Student: The target is a Bacteroidota protein annotated "MetA-pathway of phenol degradation".

Target sequence: MNYFNRVLLGTALFMSVLSAKAQETTTPVTKNPPIFMETFAGDRALAYQMIINKKLQSVPKLGFFGVTNIQPEWGEPKMNDYMLQGNITYSIIRGIDLSGGFIWNPIDGIRPSAGVIFSYGNQDLLAVVNPRVDLSKNANFDALALIEYKPKLTGKLNIYTRLQGLYTHNLGYDFHTRSYIMLRAGLTYKDITFGAAANLDWYGPMKTNQNNFGGFVAVNLF

Starting nanobody, numbered sequentially: QVQLVESGGGLVQAGGSLRLSCAASGFTSSKRIIWWYRQAPGKEREWVAAIFTLDGSTWYADSVKGRFTISRDNAKNTVYLQMNSLKPEDTAVYYCNVVNLGPGSSVRDYWGQGTQVTVSA

Structure prediction before any mutation:
């Protein structure tokens, strides 16, 4: 079994676990999560991420999921790690949403994208698995997963931990394009989070490694 | 906007050598694969060689392994295909192509006019 099939199997197993957990819980989503904005200053790059994940009050099955990533590397003449995605989401059952929208960067332009979002959350924990494809010639398949764990320390202070991973495979040419692991550990005080950060990246068929280590500050809005 | 221009083709006797060039403009990323393909008359386009610009890794089709070498000159933003021990079966139009691997990237096919390589017996 090649690496791509192993990722597909692992994604399917994780999605099954999240779906089962989502069906077991009775915890309602009563309020949209805040907009997440993060700045990460590292030894290789400065990075910025914004995540929007909102449901419409008037049509609660419909929502919007958007991500902005900007990662200028020190000494690069142009920023080449821009990415913007925006998706309309539709809730099928609790914990499973369909997504459709776009992904953009300045080198390759805009492309339509579609996927499925499997999610589970409670007071301390958020887990998401998001397989998706771009709907273009020689499409990429992405498998995104994250776990965020925020246990309370005091009335205003939480521990913050996050593990986020991506695997991207080009279906047209049948090779690995990019994988990453993002790690965050720190503290959340009210709406401000800060701590240590690591991004581990692997590019291309040979999985050439690039890392970025440093500190981050994030804010939650609305 | 990526622009690719192939050059260096010509007529050569079997056993000879040619060096093809692929000049690129508009590239801003070190995270890309540059490919050489060829197409003989009446045949489908086939892959020949590739280089990953980030670490310099190279790949070759079995039919050219040991005879062709792909390389890059970063200062000139140019990729070369050194073709040695040429055979009549290597006769084709040679094209270069780029694949970007950065965040949110897609695999886009950029094809130019190509450069003709003719190997006589």
């Amino acid at each position: 079994m090649n690496y791509f099939n192993r990722v597909l199997l692992g994604t399917a197993l994780f999605m099954s676990v999240l779906s089962a957990k989502a069906q077991e819980t009775t915890t309602p989503v009563t309020k949209n999560p805040p907009i997440f904005m993060e700045t990460f200053a590292g030894d290789r790059a400065l990075a910025y991420q914004m995540i929007i994940n909102k449901k419409l009050q008037s049509v609660p099955k419909l929502g919007f999921f958007g991500v902005t990533n900007i990662q200028p590397e020190w000494g690069e003449p142009k920023m080449n790690d821009y990415m913007l995605q925006g998706n309309i989401t539709y809730s099928i059952i609790r914990g499973i949403d369909l997504s459709g929208g776009f992904i953009w960067n300045p080198i390759d332009g805009i492309r339509p994208s579609a996927g499925v979002i499997f999610s589970y959350g409670n007071q301390d924990l958020l887990a998401v698995v998001n397989p998706r494809v771009d709907l273009s010639k020689n499409a990429n398949f992405d498998a995104l997963a994250l776990i965020e764990y925020k246990p309370k320390l005091t009335g205003k202070l939480n521990i913050y931990t996050r593990l986020q991973g991506l695997y991207t495979h080009n279906l047209g040419y049948d090779f690995h394009t990019r994988s990453y692991i993002m790690l965050r550990a720190g503290l959340t005080y009210k709406d401000i989070t800060f701590g240590a950060a690591a991004n581990l990246d692997w590019y291309g068929p040979m999985k050439t490694n690039q890392n970025n280590f440093g500190g981050f500050v994030a804010v939650n809005l609305f | 906007q990526v622009q690719l221009v192939e050059s260096g083709g010509g007529l050569v006797q079997a056993g000879g050598s040619l060096r093809l060039s692929c000049a690129a403009s508009g590239f801003t990323s070190s995270k890309r694969i540059i490919w050489w393909y060829r197409q003989a008359p009446g045949k489908e386009r086939e892959w020949v060689a590739a280089i990953f610009t980030l670490d310099g890794s190279t790949w070759y089709a079995d039919s050219v392994k040991g005879r062709f070498t792909i390389s890059r000159d970063n200062a000139k933003n140019t990729v070369y295909l050194q073709m040695n021990s040429l055979k009549p079966e290597d006769t084709a139009v040679y094209y270069c192509n780029v694949v970007n691997l950065g965040p949110g990237s897609s695999v886009r096919d950029y094809w130019g006019q190509g450069t003709q390589v003719t190997v006589s017996a």

Tutor: Every structure and binding effect here is computed, not measured.

Student: The first trial is G104D/V107I, in CDR3. The backbone of Gly104 hydrogen-bonds to target Asn105 and Arg111, while Val107 rests against target Asn170 and Tyr173. What happens?

Tutor: Predicted binding is far weaker than for the starting design, which remains our reference. No reliable binding arrangement emerges. Aspartate may crowd the glycine's site, but either edit could be responsible.

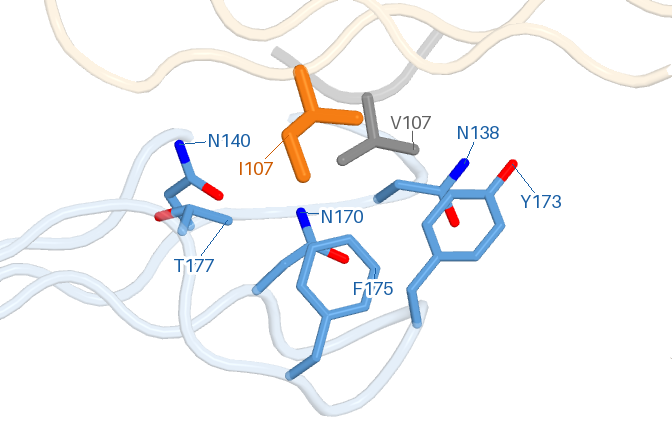
V107I near target Asn170 and Tyr173, with the old side chain gray, the new one orange and target residues blue. The close-ups each come from a single predicted structure, whose polar contacts are dashed; the text goes by what most predictions agree on, which may be fewer bonds.

Student: What about P103I? Pro103 touches target Asp81, and its backbone hydrogen-bonds to target Asn105.

Tutor: It ranks about the same, so the reference stays. Isoleucine keeps those contacts, reaches target Asn69, Gln71 and Met83, and adds a backbone bond to Asp81, without evident benefit.

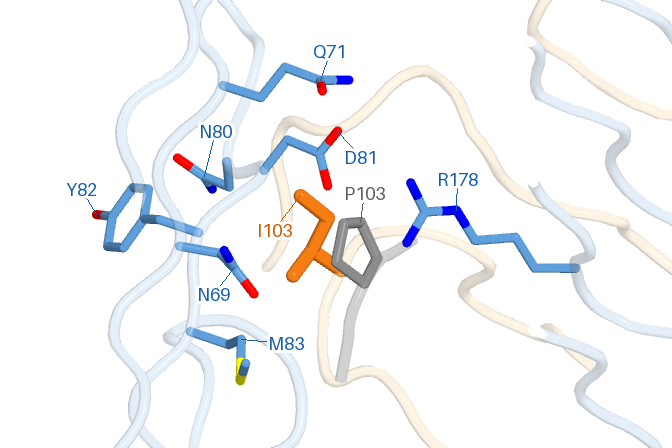
P103I beside target Asn69, Gln71, Asp81 and Met83.

Student: And S105N/D109I? Ser105 makes backbone hydrogen bonds to target Arg111 and Asn140, and Asp109 bonds to target Asn138 and Tyr173.

Tutor: The modelled interaction gets much weaker, and the binder's placement becomes uncertain. Isoleucine cannot replace aspartate's side-chain hydrogen bonds, and asparagine may be too large, though their effects aren't separated.

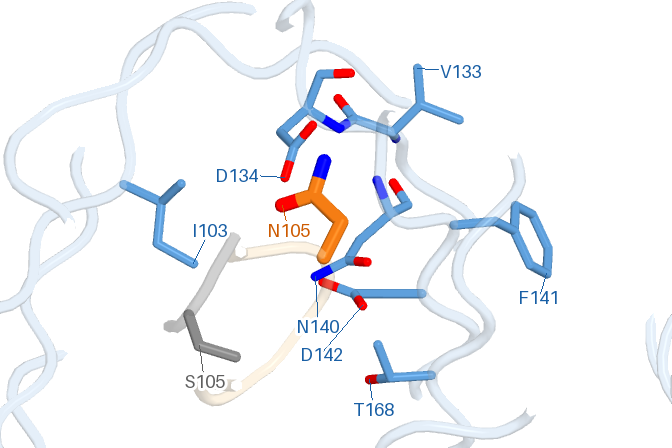
S105N laid onto the reference pose, near target Asp134 and Asn140.

Student: Does S105G, at that same backbone-bonded serine, make a difference?

Tutor: It ranks worse. The glycine bonds to target Thr177 instead, and binder Pro103 and Gly104 lose their backbone bonds to the target, although Ser106 gains a bond to target Asp108. Added flexibility probably lets the loop shift.

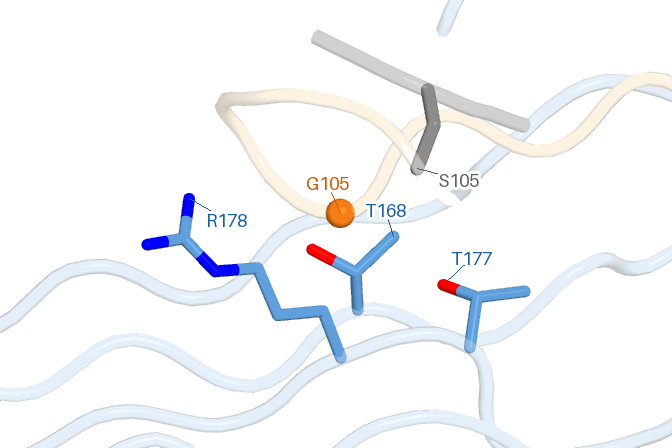
S105G near target Thr177 and Arg178, with the old binder laid onto the new pose.

Student: Binder Gly102 only grazes target Asp81. How does G102L fare?

Tutor: It is predicted to be harmful. Leucine settles against Asp81, but binder Lys31 loses its salt bridge there and bonds to target Gln210. Pro103 also loses its bond to target Asn105. The bulk seems to disturb neighboring polar contacts.

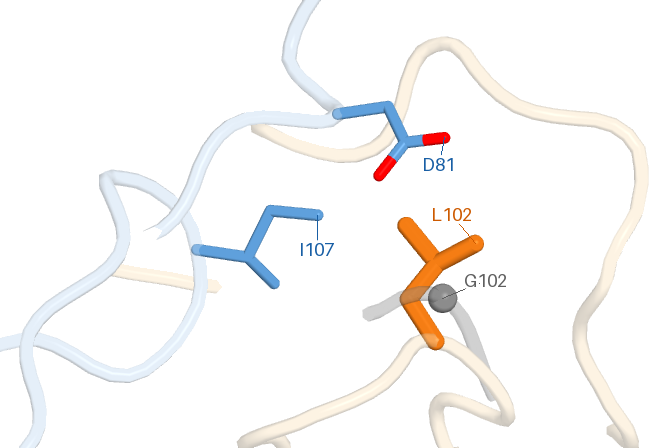
G102L with target Asp81 and Ile107.

Student: What if both of those residues beside target Asp81 change, as in G102L/P103I?

Tutor: Predicted binding is about level with the reference, which stays. Leu102 contacts target Asn80, Asp81 and Ile107, and Ile103 makes backbone bonds to target Asp81 and Asn105. Lys31 again loses its Asp81 bridge. Isoleucine appears to offset leucine's cost, perhaps by preserving the Asn105 bond.

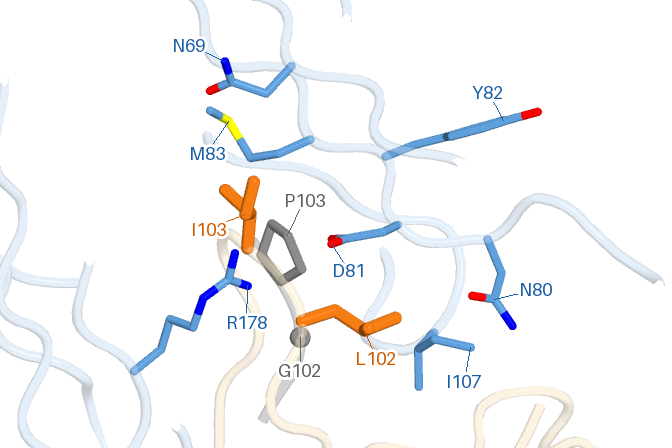
G102L/P103I among target Asn80, Asp81, Met83 and Ile107.

Student: Next is G104S, at the glycine bonded to target Asn105 and Arg111.

Tutor: This is predicted to destabilize the complex severely, leaving no trustworthy contacts to read. Together with the aspartate variant, it suggests that the position lacks room for a side chain or needs backbone angles that favor glycine.

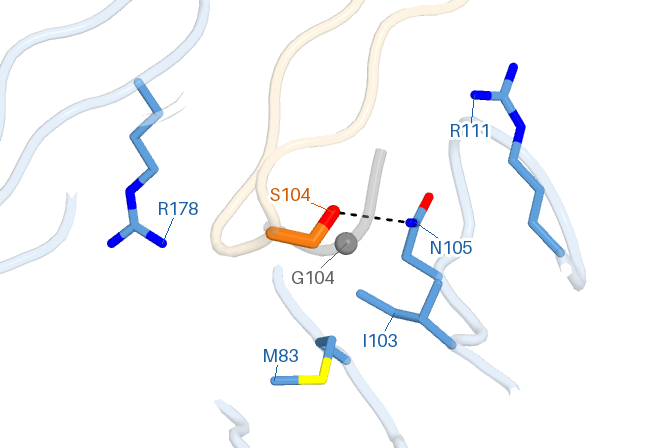
G104S near target Ile103, Asn105 and Arg111.

Student: And V107G, at the valine lying against target Asn170 and Tyr173?

Tutor: Predicted binding is stronger, and this becomes the reference. Glycine itself hardly meets the target, but binder Val99 now touches Tyr173, Phe52 reaches target Gly204, and Tyr110 bonds to the backbone of target Ile107. Removing the side chain may let the surrounding residues settle better.

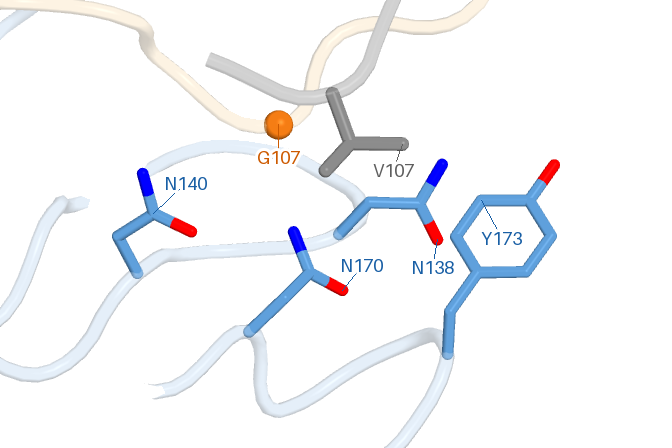
V107G with target Asn138, Asn140, Asn170 and Tyr173.

Student: How about K31R/S106P? Lys31, in CDR1, forms salt bridges with target Glu73 and Asp81 and touches Tyr203. Ser106 leans on target Arg111 and makes a backbone bond to target Asp108.

Tutor: The pair ranks far worse, with no dependable pose. Arginine keeps the charge but changes the shape, while proline restricts the backbone and removes its amide hydrogen. Either could matter.

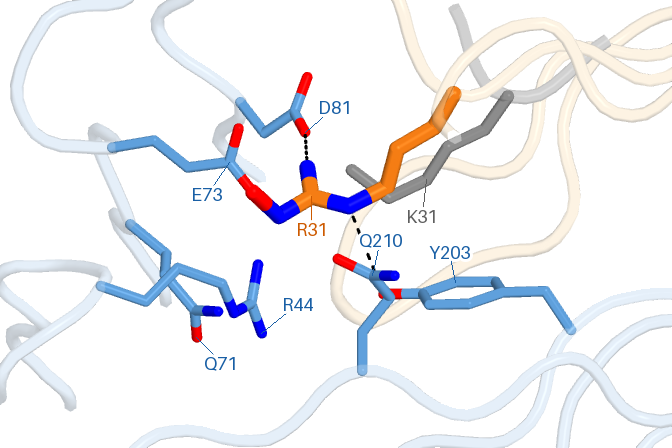
K31R near target Arg44, Glu73, Asp81 and Tyr203.

Student: Then comes N97V/P103I. Asn97 just brushes target Tyr173. Pro103 now touches target Asp81 and Arg178, and still bonds to Asn105.

Tutor: The modelled interaction gets stronger, so both edits join V107G in the reference. Val97 remains peripheral, while Ile103 keeps proline's contacts and adds target Gln71. That may improve packing, but P103I makes little difference in the starting design and N97V is never tried alone, so neither can take the credit.

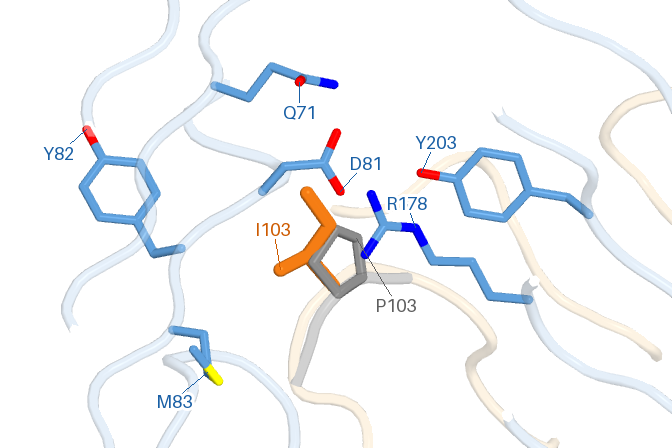
P103I beside target Gln71, Asp81 and Arg178.

Student: What does W59R/Y110N do? Trp59, in CDR2, covers target Pro205 and Met206. Tyr110 hydrogen-bonds to target Asp108 and the backbone of target Ile107.

Tutor: Predicted binding is weaker, despite some new contacts elsewhere. Arg59 only skims Met206, and Asn110 scarcely reaches Asp108. Lost nonpolar packing, lost hydrogen bonds or both could explain it.

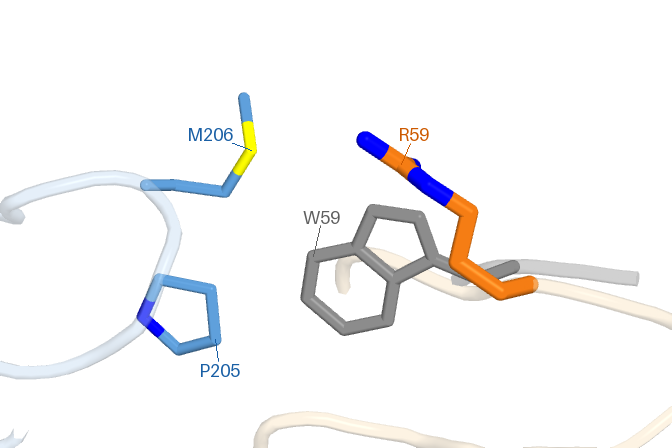
W59R beside target Pro205 and Met206.

Student: And F52H/S105L? Phe52, in CDR2, lies against target Tyr203 and Gly204, and Ser105 still bonds to target Arg111 and Asn140.

Tutor: Together they are predicted to be very harmful, and the binder cannot be placed reliably. Every variant replacing Ser105 ranks worse, which casts suspicion on leucine, but the more polar histidine may also suit Tyr203 poorly.

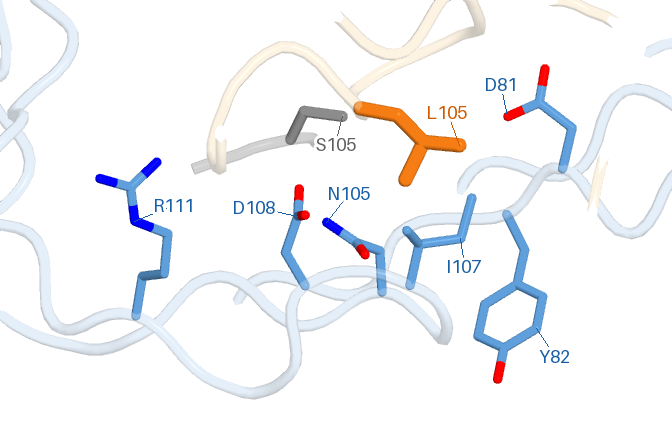
S105L with target Asn105, Asp108 and Arg111.

Student: What about K31N, at the lysine bridging target Glu73 and Asp81?

Tutor: It ranks worse. Asparagine still touches target Tyr203, but both salt bridges disappear. A short, neutral side chain probably serves this acidic patch less well.

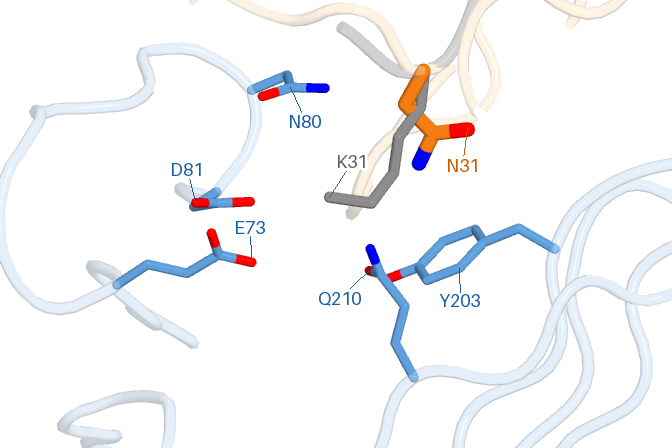
K31N near target Glu73, Asp81 and Tyr203.

Student: And S106G/Y110H? Ser106 bonds to target Asp108 through backbone and side chain, and touches Arg111. Tyr110 bonds to target Ile107 and Asp108.

Tutor: The pair is predicted to be harmless but no better, so the reference stays. Both new residues still bond to Asp108. Gly106 gains a backbone bond with target Asn140, and Gly107 with target Asn170, perhaps balancing losses that include Ser105's bond to target Arg111.

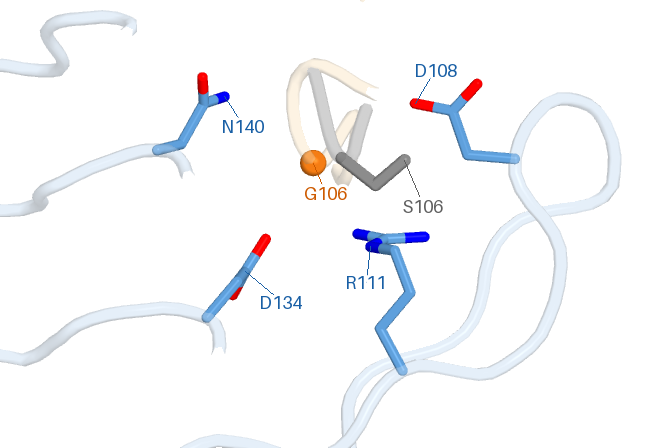
S106G among target Asp108, Arg111 and Asn140.

Student: Which design is best overall?

Tutor: The one carrying N97V/P103I/V107G, whose predicted binding is far stronger than at the start: QVQLVESGGGLVQAGGSLRLSCAASGFTSSKRIIWWYRQAPGKEREWVAAIFTLDGSTWYADSVKGRFTISRDNAKNTVYLQMNSLKPEDTAVYYCVVVNLGIGSSGRDYWGQGTQVTVSA

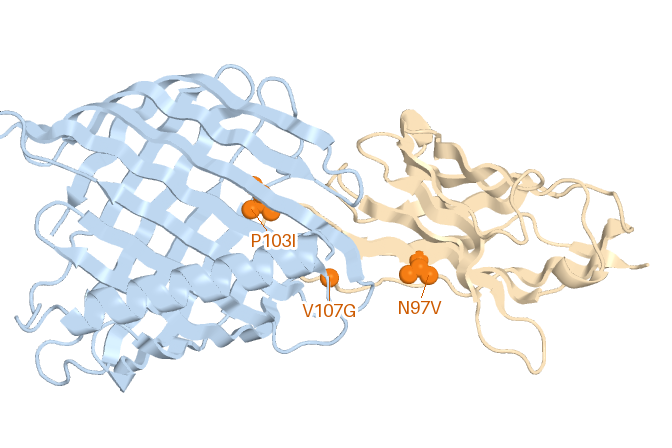
The final complex, with the target pale blue, the binder pale orange and changed side chains as orange spheres.

Student: So what does this target want from a binder?

Tutor: The predictions favor a CDR3 whose backbone, at positions 103 to 106, hydrogen-bonds to target Asn105, Asp108, Arg111 and Asn140. They favor glycine at 104 and 107, serine at 105, and isoleucine at 103 paired with valine at 97. Binder Lys31 supplies a positive charge for target Glu73 and Asp81.

The best design also keeps aromatic Phe52 and Trp59 against the target stretch from Tyr203 to Met206, and hydrogen-bonding side chains at binder 109 and 110, though the evidence there comes from paired edits. The predictions argue against any side chain at 104, replacing Ser105, leucine at 102 on its own, losing the charge at 31 and, less certainly, proline at 106.